Substitutions in a minibinder against a glutamine amidotransferase domain

The target was a glutamine amidotransferase domain-containing protein from Bacteroidota.

Target sequence: MQKRILIINNGTHFIDDLMKSLSQYQVEIKDFQTVELGDIEGFDSVILSGGGTLGEVADNAALYQNEIKIVRESKVPIFGICEGFQVIGKAFDSVFQVFEFYRQGVKSVRVLLDDPIFRGIKNLELRVFEYHHIAIEHLGEELKSLAVSEDGIEVMKHKDRLIYASQFHPEELQDGNDGHIILNNFLSMI

Starting minibinder: NIEDEIRRKAADGSLSLAEFLEALKDSDEFMKGMLKAFRRLGLDNFDPDDPDGNEKLLRWAEDNPDRKINLELLGDEAIKIMRRDRRERQQ

Predicted starting complex, target first:
Amino acid sequence: MQKRILIINNGTHFIDDLMKSLSQYQVEIKDFQTVELGDIEGFDSVILSGGGTLGEVADNAALYQNEIKIVRESKVPIFGICEGFQVIGKAFDSVFQVFEFYRQGVKSVRVLLDDPIFRGIKNLELRVFEYHHIAIEHLGEELKSLAVSEDGIEVMKHKDRLIYASQFHPEELQDGNDGHIILNNFLSMI
Amino acid sequence: NIEDEIRRKAADGSLSLAEFLEALKDSDEFMKGMLKAFRRLGLDNFDPDDPDGNEKLLRWAEDNPDRKINLELLGDEAIKIMRRDRRERQQ
């Protein structure tokens, strides 16, 4: 039976790549400003996309109130990508840092705490594609860090719920992007 | 040299976190660096100024014996913090 995935679209430039990554699933997309908790009913998982075109959750949480409520209250598995990572961080009381310049391109991420999400990762290291200028400065108490780079926390999970997130873009389809392994491992857990 | 010992024991591959900490716990500098490293890396929110901090960290390691923490990464972070703290004392 094919799993059903809801994408909450925060306005990502990578929606086509994300859809390709999910081609084996039944996928629906809803806009982050109009999605409601009841819309989650019947889905096996929710994916929070990248975005930030209208503002970023770090300094405009009001734009993301529906999504934050869904993250806090829903029981389904959730994966957050880039802006979605930051939404999850905000939902669980993390504090953010804003960089002067964007961090972008291929970067090395080191596994700090081994986890099933890293199955198939060699040498506890990932090469990933990044495009962000906001990072978590202090992680909320309900979350835990799983992997880091020189720029901070890159992969995190909720301590008690099936919620994972990456600051990098696992859906980006360049050669040498190990991020797809993370997303595929999450999908195998739903 | 404490930094060399940290690197050597972190790279051993046979030590648990608890064994790693137990081997180096007599260094106040190391234990304070580890409390700060845990907080900075998002492993746990230890207070580095807590007078019971060292005991809490040792207990954390005993309560989490199957944790697969990257000791080399953790040791590297602790060393960075120790070096920074030395520089700040010297101004």
């Amino acid at each position: 039976m094919q799993k059903r995935i809801l994408i909450i679209n925060n306005g990502t430039h990578f929606i086509d790549d994300l859809m390709k990554s999910l081609s084996q699933y039944q996928v629906e997309i809803k806009d982050f400003q109009t999605v409601e908790l009841g819309d989650i009913e019947g889905f096996d998982s929710v994916i929070l996309s990248g975005g930030g075109t209208l503002g970023e959750v770090a300094d405009n949480a009001a734009l993301y109130q529906n999504e934050i409520k869904i993250v806090r209250e829903s029981k389904v598995p959730i994966f957050g990508i880039c802006e979605g990572f930051q939404v999850i961080g905000k939902a669980f009381d993390s504090v953010f840092q804003v960089f002067e310049f964007y961090r972008q391109g291929v970067k090395s991420v080191r596994v700090l705490l081994d986890d099933p999400i890293f199955r198939g990762i060699k040498n506890l290291e990932l090469r990933v594609f990044e495009y962000h200028h906001i990072a978590i400065e202090h992680l909320g108490e309900e979350l835990k860090s799983l992997a880091v780079s020189e720029d901070g926390i890159e992969v995190m999970k909720h301590k008690d719920r099936l919620i994972y997130a990456s600051q990098f873009h696992p859906e980006e389809l360049q050669d040498g992007n190990d991020g797809h392994i993370i997303l595929n491992n999450f999908l195998s857990m739903i | 040299n404490i930094e060399d010992e940290i690197r050597r024991k972190a790279a051993d591959g046979s030590l648990s976190l608890a064994e790693f900490l137990e081997a180096l716990k007599d260094s106040d500098e190391f234990m304070k660096g580890m409390l700060k490293a845990f907080r900075r890396l998002g492993l746990d929110n230890f207070d580095p100024d807590d007078p019971d901090g060292n005991e809490k960290l040792l207990r954390w390691a005993e309560d989490n014996p199957d944790r697969k923490i990257n000791l080399e990464l953790l040791g590297d972070e602790a060393i960075k913090i120790m070096r920074r703290d030395r520089r700040e004392r010297q101004q």

All structures and binding outcomes here were predicted computationally, not measured.

Round 1 put valine in place of Leu73, which lay in the binder's fifth helix against target Arg110, Leu112 and Val148. The variant was predicted to outperform the start and became the working design. Valine kept the first two contacts, while binder Arg40 gained a salt bridge to target Glu137. The shorter side chain probably let the binder settle differently.

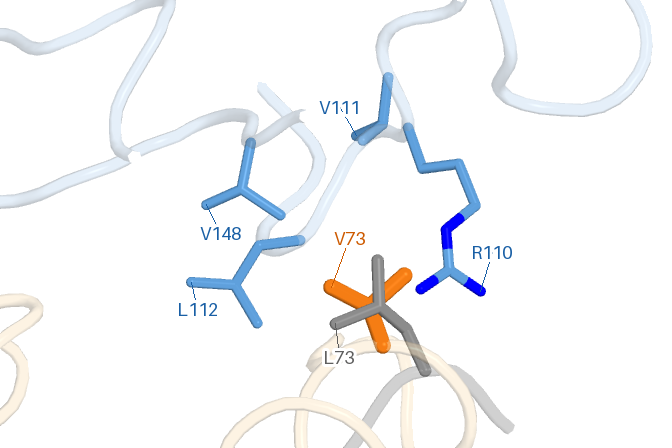
Valine (orange) in place of Leu73 (gray), with target Arg110, Val111, Leu112 and Val148 in blue. In every panel, a dashed line is a polar contact in that particular model; the text goes by what most predictions agree on, which may be fewer bonds.

Round 2 tried lysine in place of Leu43, a binder loop residue resting on target Leu112. With lysine included, the binder was expected to underperform the working design. Lysine only grazed the surface, suggesting that a charged tip suited this hydrophobic patch poorly.

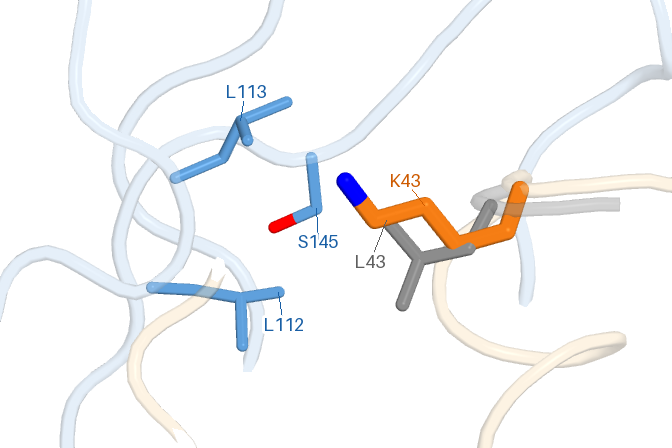
Lysine in place of Leu43, near target Leu112, Leu113 and Ser145.

Round 3 combined isoleucine in place of Arg67, a loop residue near target Lys144, with asparagine in place of Lys80, which brushed target Ser149 and Glu150 from helix 5. Predicted binding was much stronger, and both were carried forward. Ile67 packed against target Leu113, as binder Leu43 now did, while Asn80 made no lasting contact. Trading charge repulsion for hydrophobic packing plausibly helped, though neither substitution was tested alone.

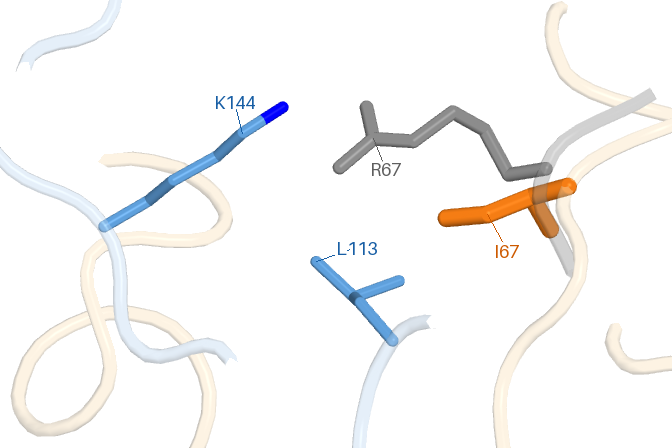
Isoleucine in place of Arg67, near target Leu113 and Lys144.

Round 4 placed arginine in place of Lys68, a loop residue hydrogen-bonded backbone to backbone with target Asp114. The variant was modelled as about equivalent to the working design and was not kept. Arginine preserved that bond and added packing and a salt bridge with the same aspartate, which apparently counted for little.

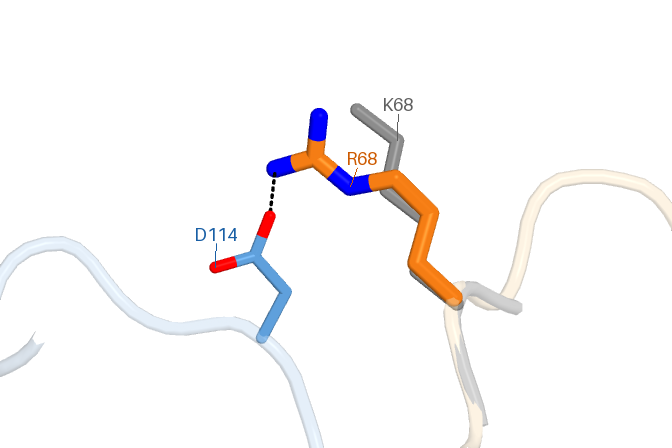
Arginine in place of Lys68, beside target Asp114.

Round 5 introduced tryptophan in place of Val73, which touched target Arg110 and Leu112. Computed affinity stood far below that of the working design. The ring left target Leu112 for Val111, Leu124 and Glu125, and binder Arg40 lost its hold on target Glu137. The bulk probably undid the seating that valine had allowed.

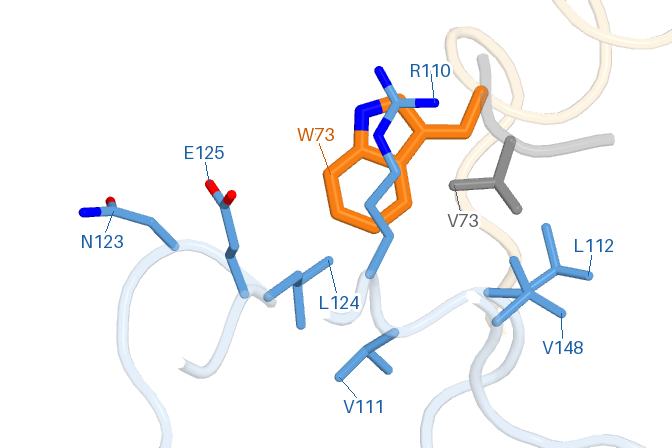
Tryptophan in place of Val73, near target Arg110, Val111, Leu112, Leu124 and Glu125.

Round 6 paired proline in place of Ile69, a loop residue against target Leu112 and Leu113, with threonine in place of Asp76, the helix 5 salt-bridge partner of target Arg110. The prediction was that this variant bound less strongly. The salt bridge and position 69's contact with Leu112 disappeared, and neighbouring binder residues Ile67 and Lys68 lost contacts too. A distorted loop, the missing charge or both could have been responsible.

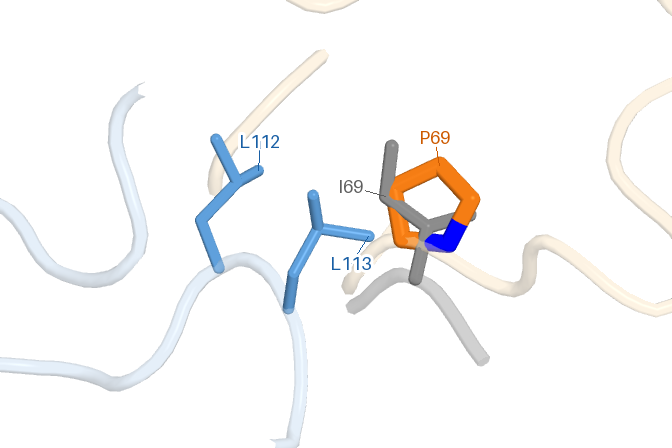
Proline in place of Ile69, beside target Leu112 and Leu113.

Round 7 tested isoleucine in place of Leu41, which reached from helix 3 to target Leu112, Ser145 and Ile153. The variant was predicted to underperform the working design. A backbone hydrogen bond to target Ser145 survived, but the Ile153 contact did not, perhaps because a side chain branched nearer the backbone fitted less well.

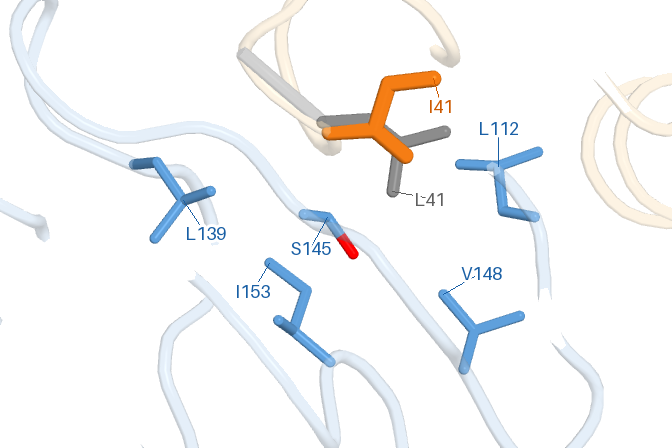
Isoleucine in place of Leu41, near target Leu112, Ser145 and Ile153.

Round 8 put aspartate in place of Leu74, a helix 5 residue that only skimmed target Leu112. With it, the binder was expected to fall far short of the working design. No reliable binding arrangement emerged. So slight a contact did not explain this; the leucine may have supported the binder's own fold.

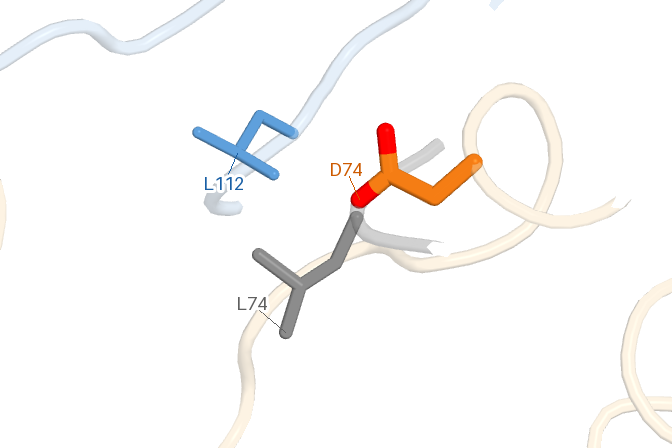
Aspartate in place of Leu74, overlaid on the working design's pose beside target Leu112.

Round 9 brought aspartate in place of Leu43, by now against target Leu113, and methionine in place of Arg84, which formed a salt bridge from helix 5 to target Glu137. Modelled binding was much weaker. Asp43 barely reached target Lys159, Met84 held no contact, and binder Arg40 also lost its bridge to Glu137. Lost hydrophobic packing and lost charge pairing were both plausible causes and could not be separated.

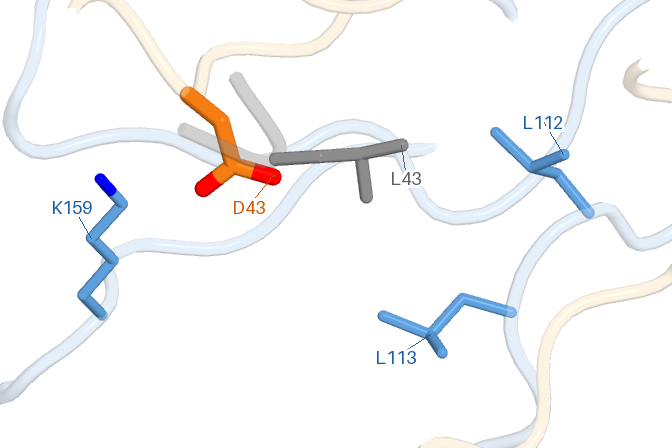
Aspartate in place of Leu43, near target Leu112, Leu113 and Lys159.

Round 10 changed that same partner of target Leu113 alone, with glutamate in place of Leu43. The variant behaved in the prediction as a badly compromised binder. Glutamate hardly met the target, the binder shifted, and its Asn45 lost a hydrogen bond to target Glu141. A charge here seemed enough to disturb the wider interface.

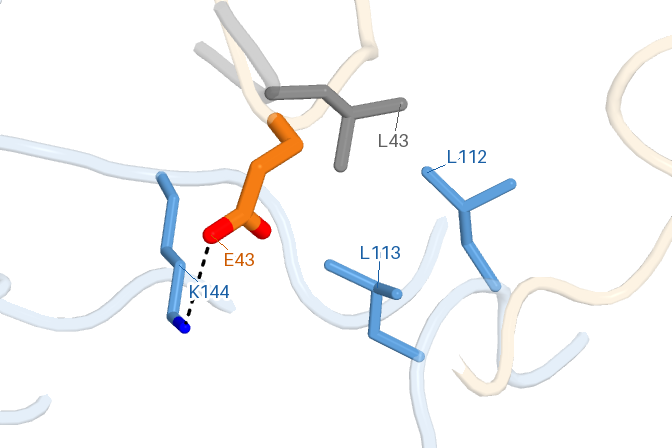
Glutamate in place of Leu43, near target Leu112, Leu113 and Lys144.

Round 11 tried tyrosine in place of Leu41, which contacted target Leu112, Ser145 and Ile153. Predicted affinity stood about level with that of the working design, so leucine stayed. Tyrosine kept those contacts and added target Val148, but binder Arg40 and Arg84 lost their salt bridges to target Glu137. The gain and losses may have cancelled.

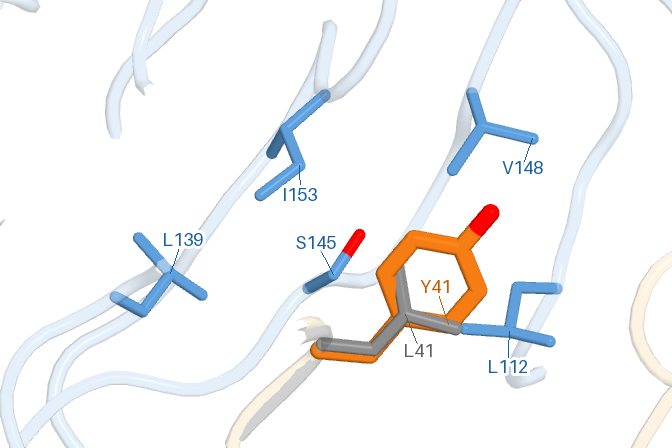
Tyrosine in place of Leu41, near target Leu112, Ser145, Val148 and Ile153.

Round 12 introduced tryptophan in place of Asn70, a loop residue hydrogen-bonded to the backbone of target Val111 through its side chain and to that of Leu112 through its main chain. The variant appeared, as computed, to bind far less strongly. It could not be placed on the target with confidence, possibly because the large ring could not reproduce the small amide's bond.

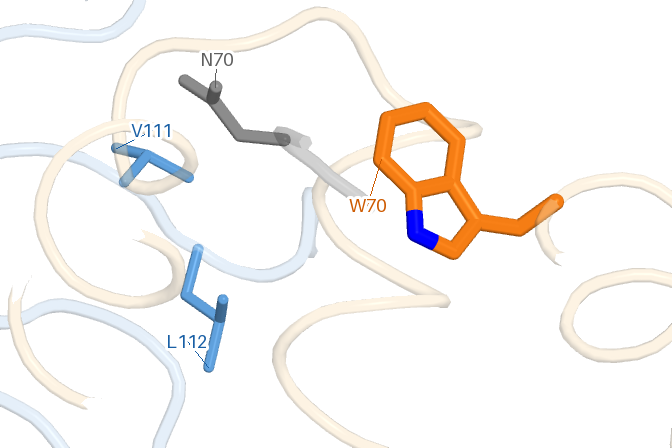
Tryptophan in place of Asn70, overlaid on the working design's pose beside target Val111 and Leu112.

Round 13 put glycine in place of Arg40, which from helix 3 formed a salt bridge with target Glu137, leaned on His138 and bonded to the backbone of Leu139. The variant was predicted to underperform the working design by a wide margin. Glycine made no stable contact, and binder Leu41 came off target Ile153. Removing the side chain probably emptied this part of the interface and may have loosened the helix.

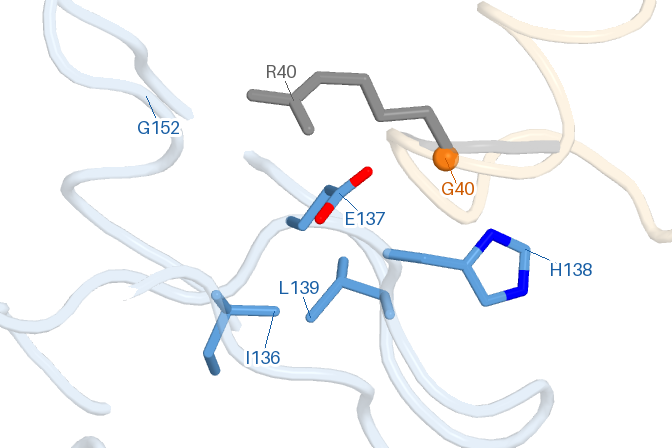
Glycine in place of Arg40, near target Glu137, His138 and Leu139.

Round 14 tested isoleucine in place of Asn70, the hydrogen-bonding partner of target Val111 and Leu112. With isoleucine there, the binder was expected to trail the working design badly. Again no dependable pose was found. Since isoleucine is close to asparagine in size, the missing amide looked a better explanation than bulk alone.

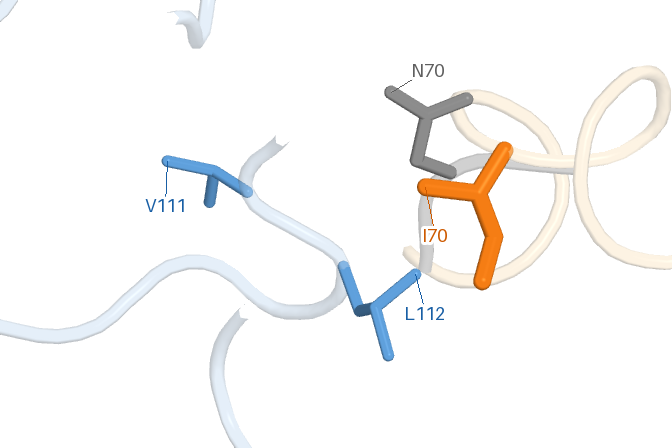
Isoleucine in place of Asn70, beside target Val111 and Leu112.

Round 15 tried tyrosine in place of Arg40, which engaged target Glu137, His138 and Leu139. Predicted binding was stronger, and tyrosine joined the working design. The ring gave up those contacts and took over target Ile153 from binder Leu41, while binder Lys68 gained packing against target Asp114. Together with the glycine result, this suggested that position 40 needed a substantial side chain in contact with the target, but not necessarily a charge.

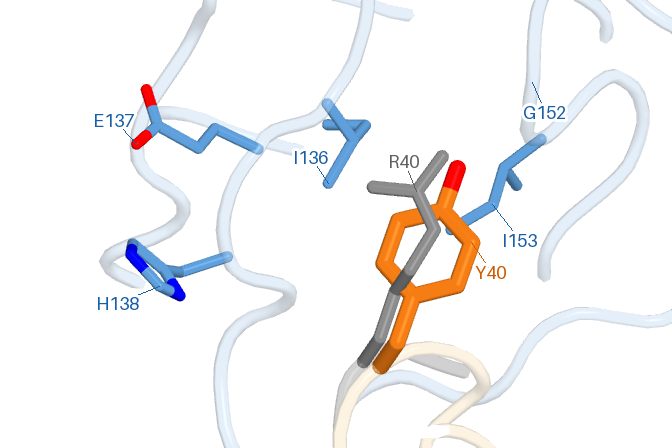
Tyrosine in place of Arg40, near target Glu137, His138 and Ile153.

Round 16 put leucine back in place of Val73, still against target Arg110 and Leu112. The variant was modelled as a much poorer binder. Leucine touched the same two residues, but binder Tyr40 left target Ile153, and the backbone pairing with target Ser145 slipped from binder Leu41 to Gly42, as in the starting design. Extra size at 73 again seemed to alter how the whole binder sat.

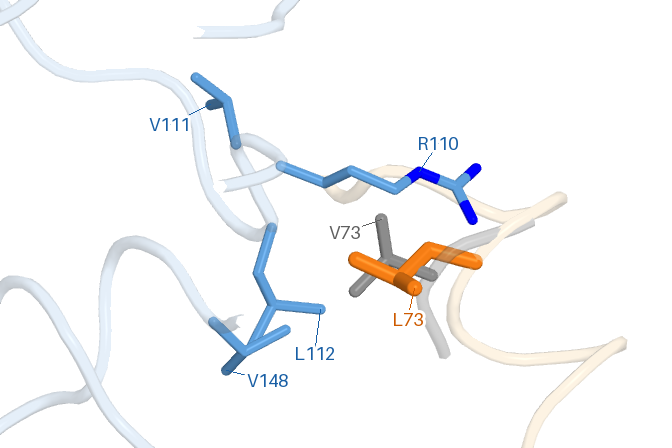
Leucine in place of Val73, near target Arg110, Leu112 and Val148.

Round 17 introduced glutamine in place of Leu43, which rested on target Leu113. Computed affinity stood far below that of the working design. Glutamine hydrogen-bonded to the backbone of target Ser145, but binder positions 43, 67 and 69 all lost their packing on Leu113. Even an uncharged polar group apparently broke up this hydrophobic cluster.

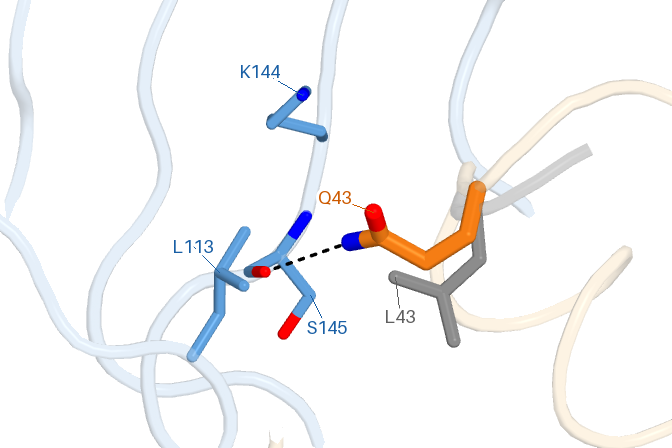
Glutamine in place of Leu43, near target Leu113, Lys144 and Ser145.

The best design overall came from round 15. It carried Tyr40, Ile67, Val73 and Asn80, and was predicted to bind far better than the start, with a confidently modelled interface.

Final sequence: NIEDEIRRKAADGSLSLAEFLEALKDSDEFMKGMLKAFRYLGLDNFDPDDPDGNEKLLRWAEDNPDIKINLEVLGDEAINIMRRDRRERQQ

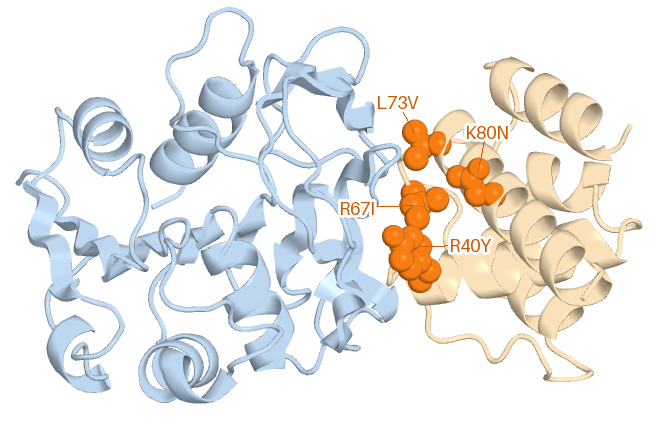
The final complex, with the target pale blue, the binder pale orange and side chains that differ from the start as orange spheres.

Against this target, the predictions favored hydrophobic cover for its Leu112 and Leu113. Binder Leu41, Ile69 and Val73 covered the first, and Leu43, Ile67 and Ile69 the second. Position 73 did best with compact valine, position 41 accepted leucine or tyrosine, and position 40 preferred tyrosine against target Ile153 to arginine against Glu137. Hydrogen bonds to the target's backbone framed this packing, from binder Leu41 to Ser145, from Lys68 to Asp114, and from Asn70 to Val111 and Leu112. Binder Asp76 paired with target Arg110 in the best design, though its contribution was never isolated.

In the binder, the predictions disfavored charged or polar residues at 43, larger side chains at 73, glycine at 40, isoleucine at 41, aspartate at 74, hydrophobic replacements for Asn70, and proline at 69 combined with threonine at 76.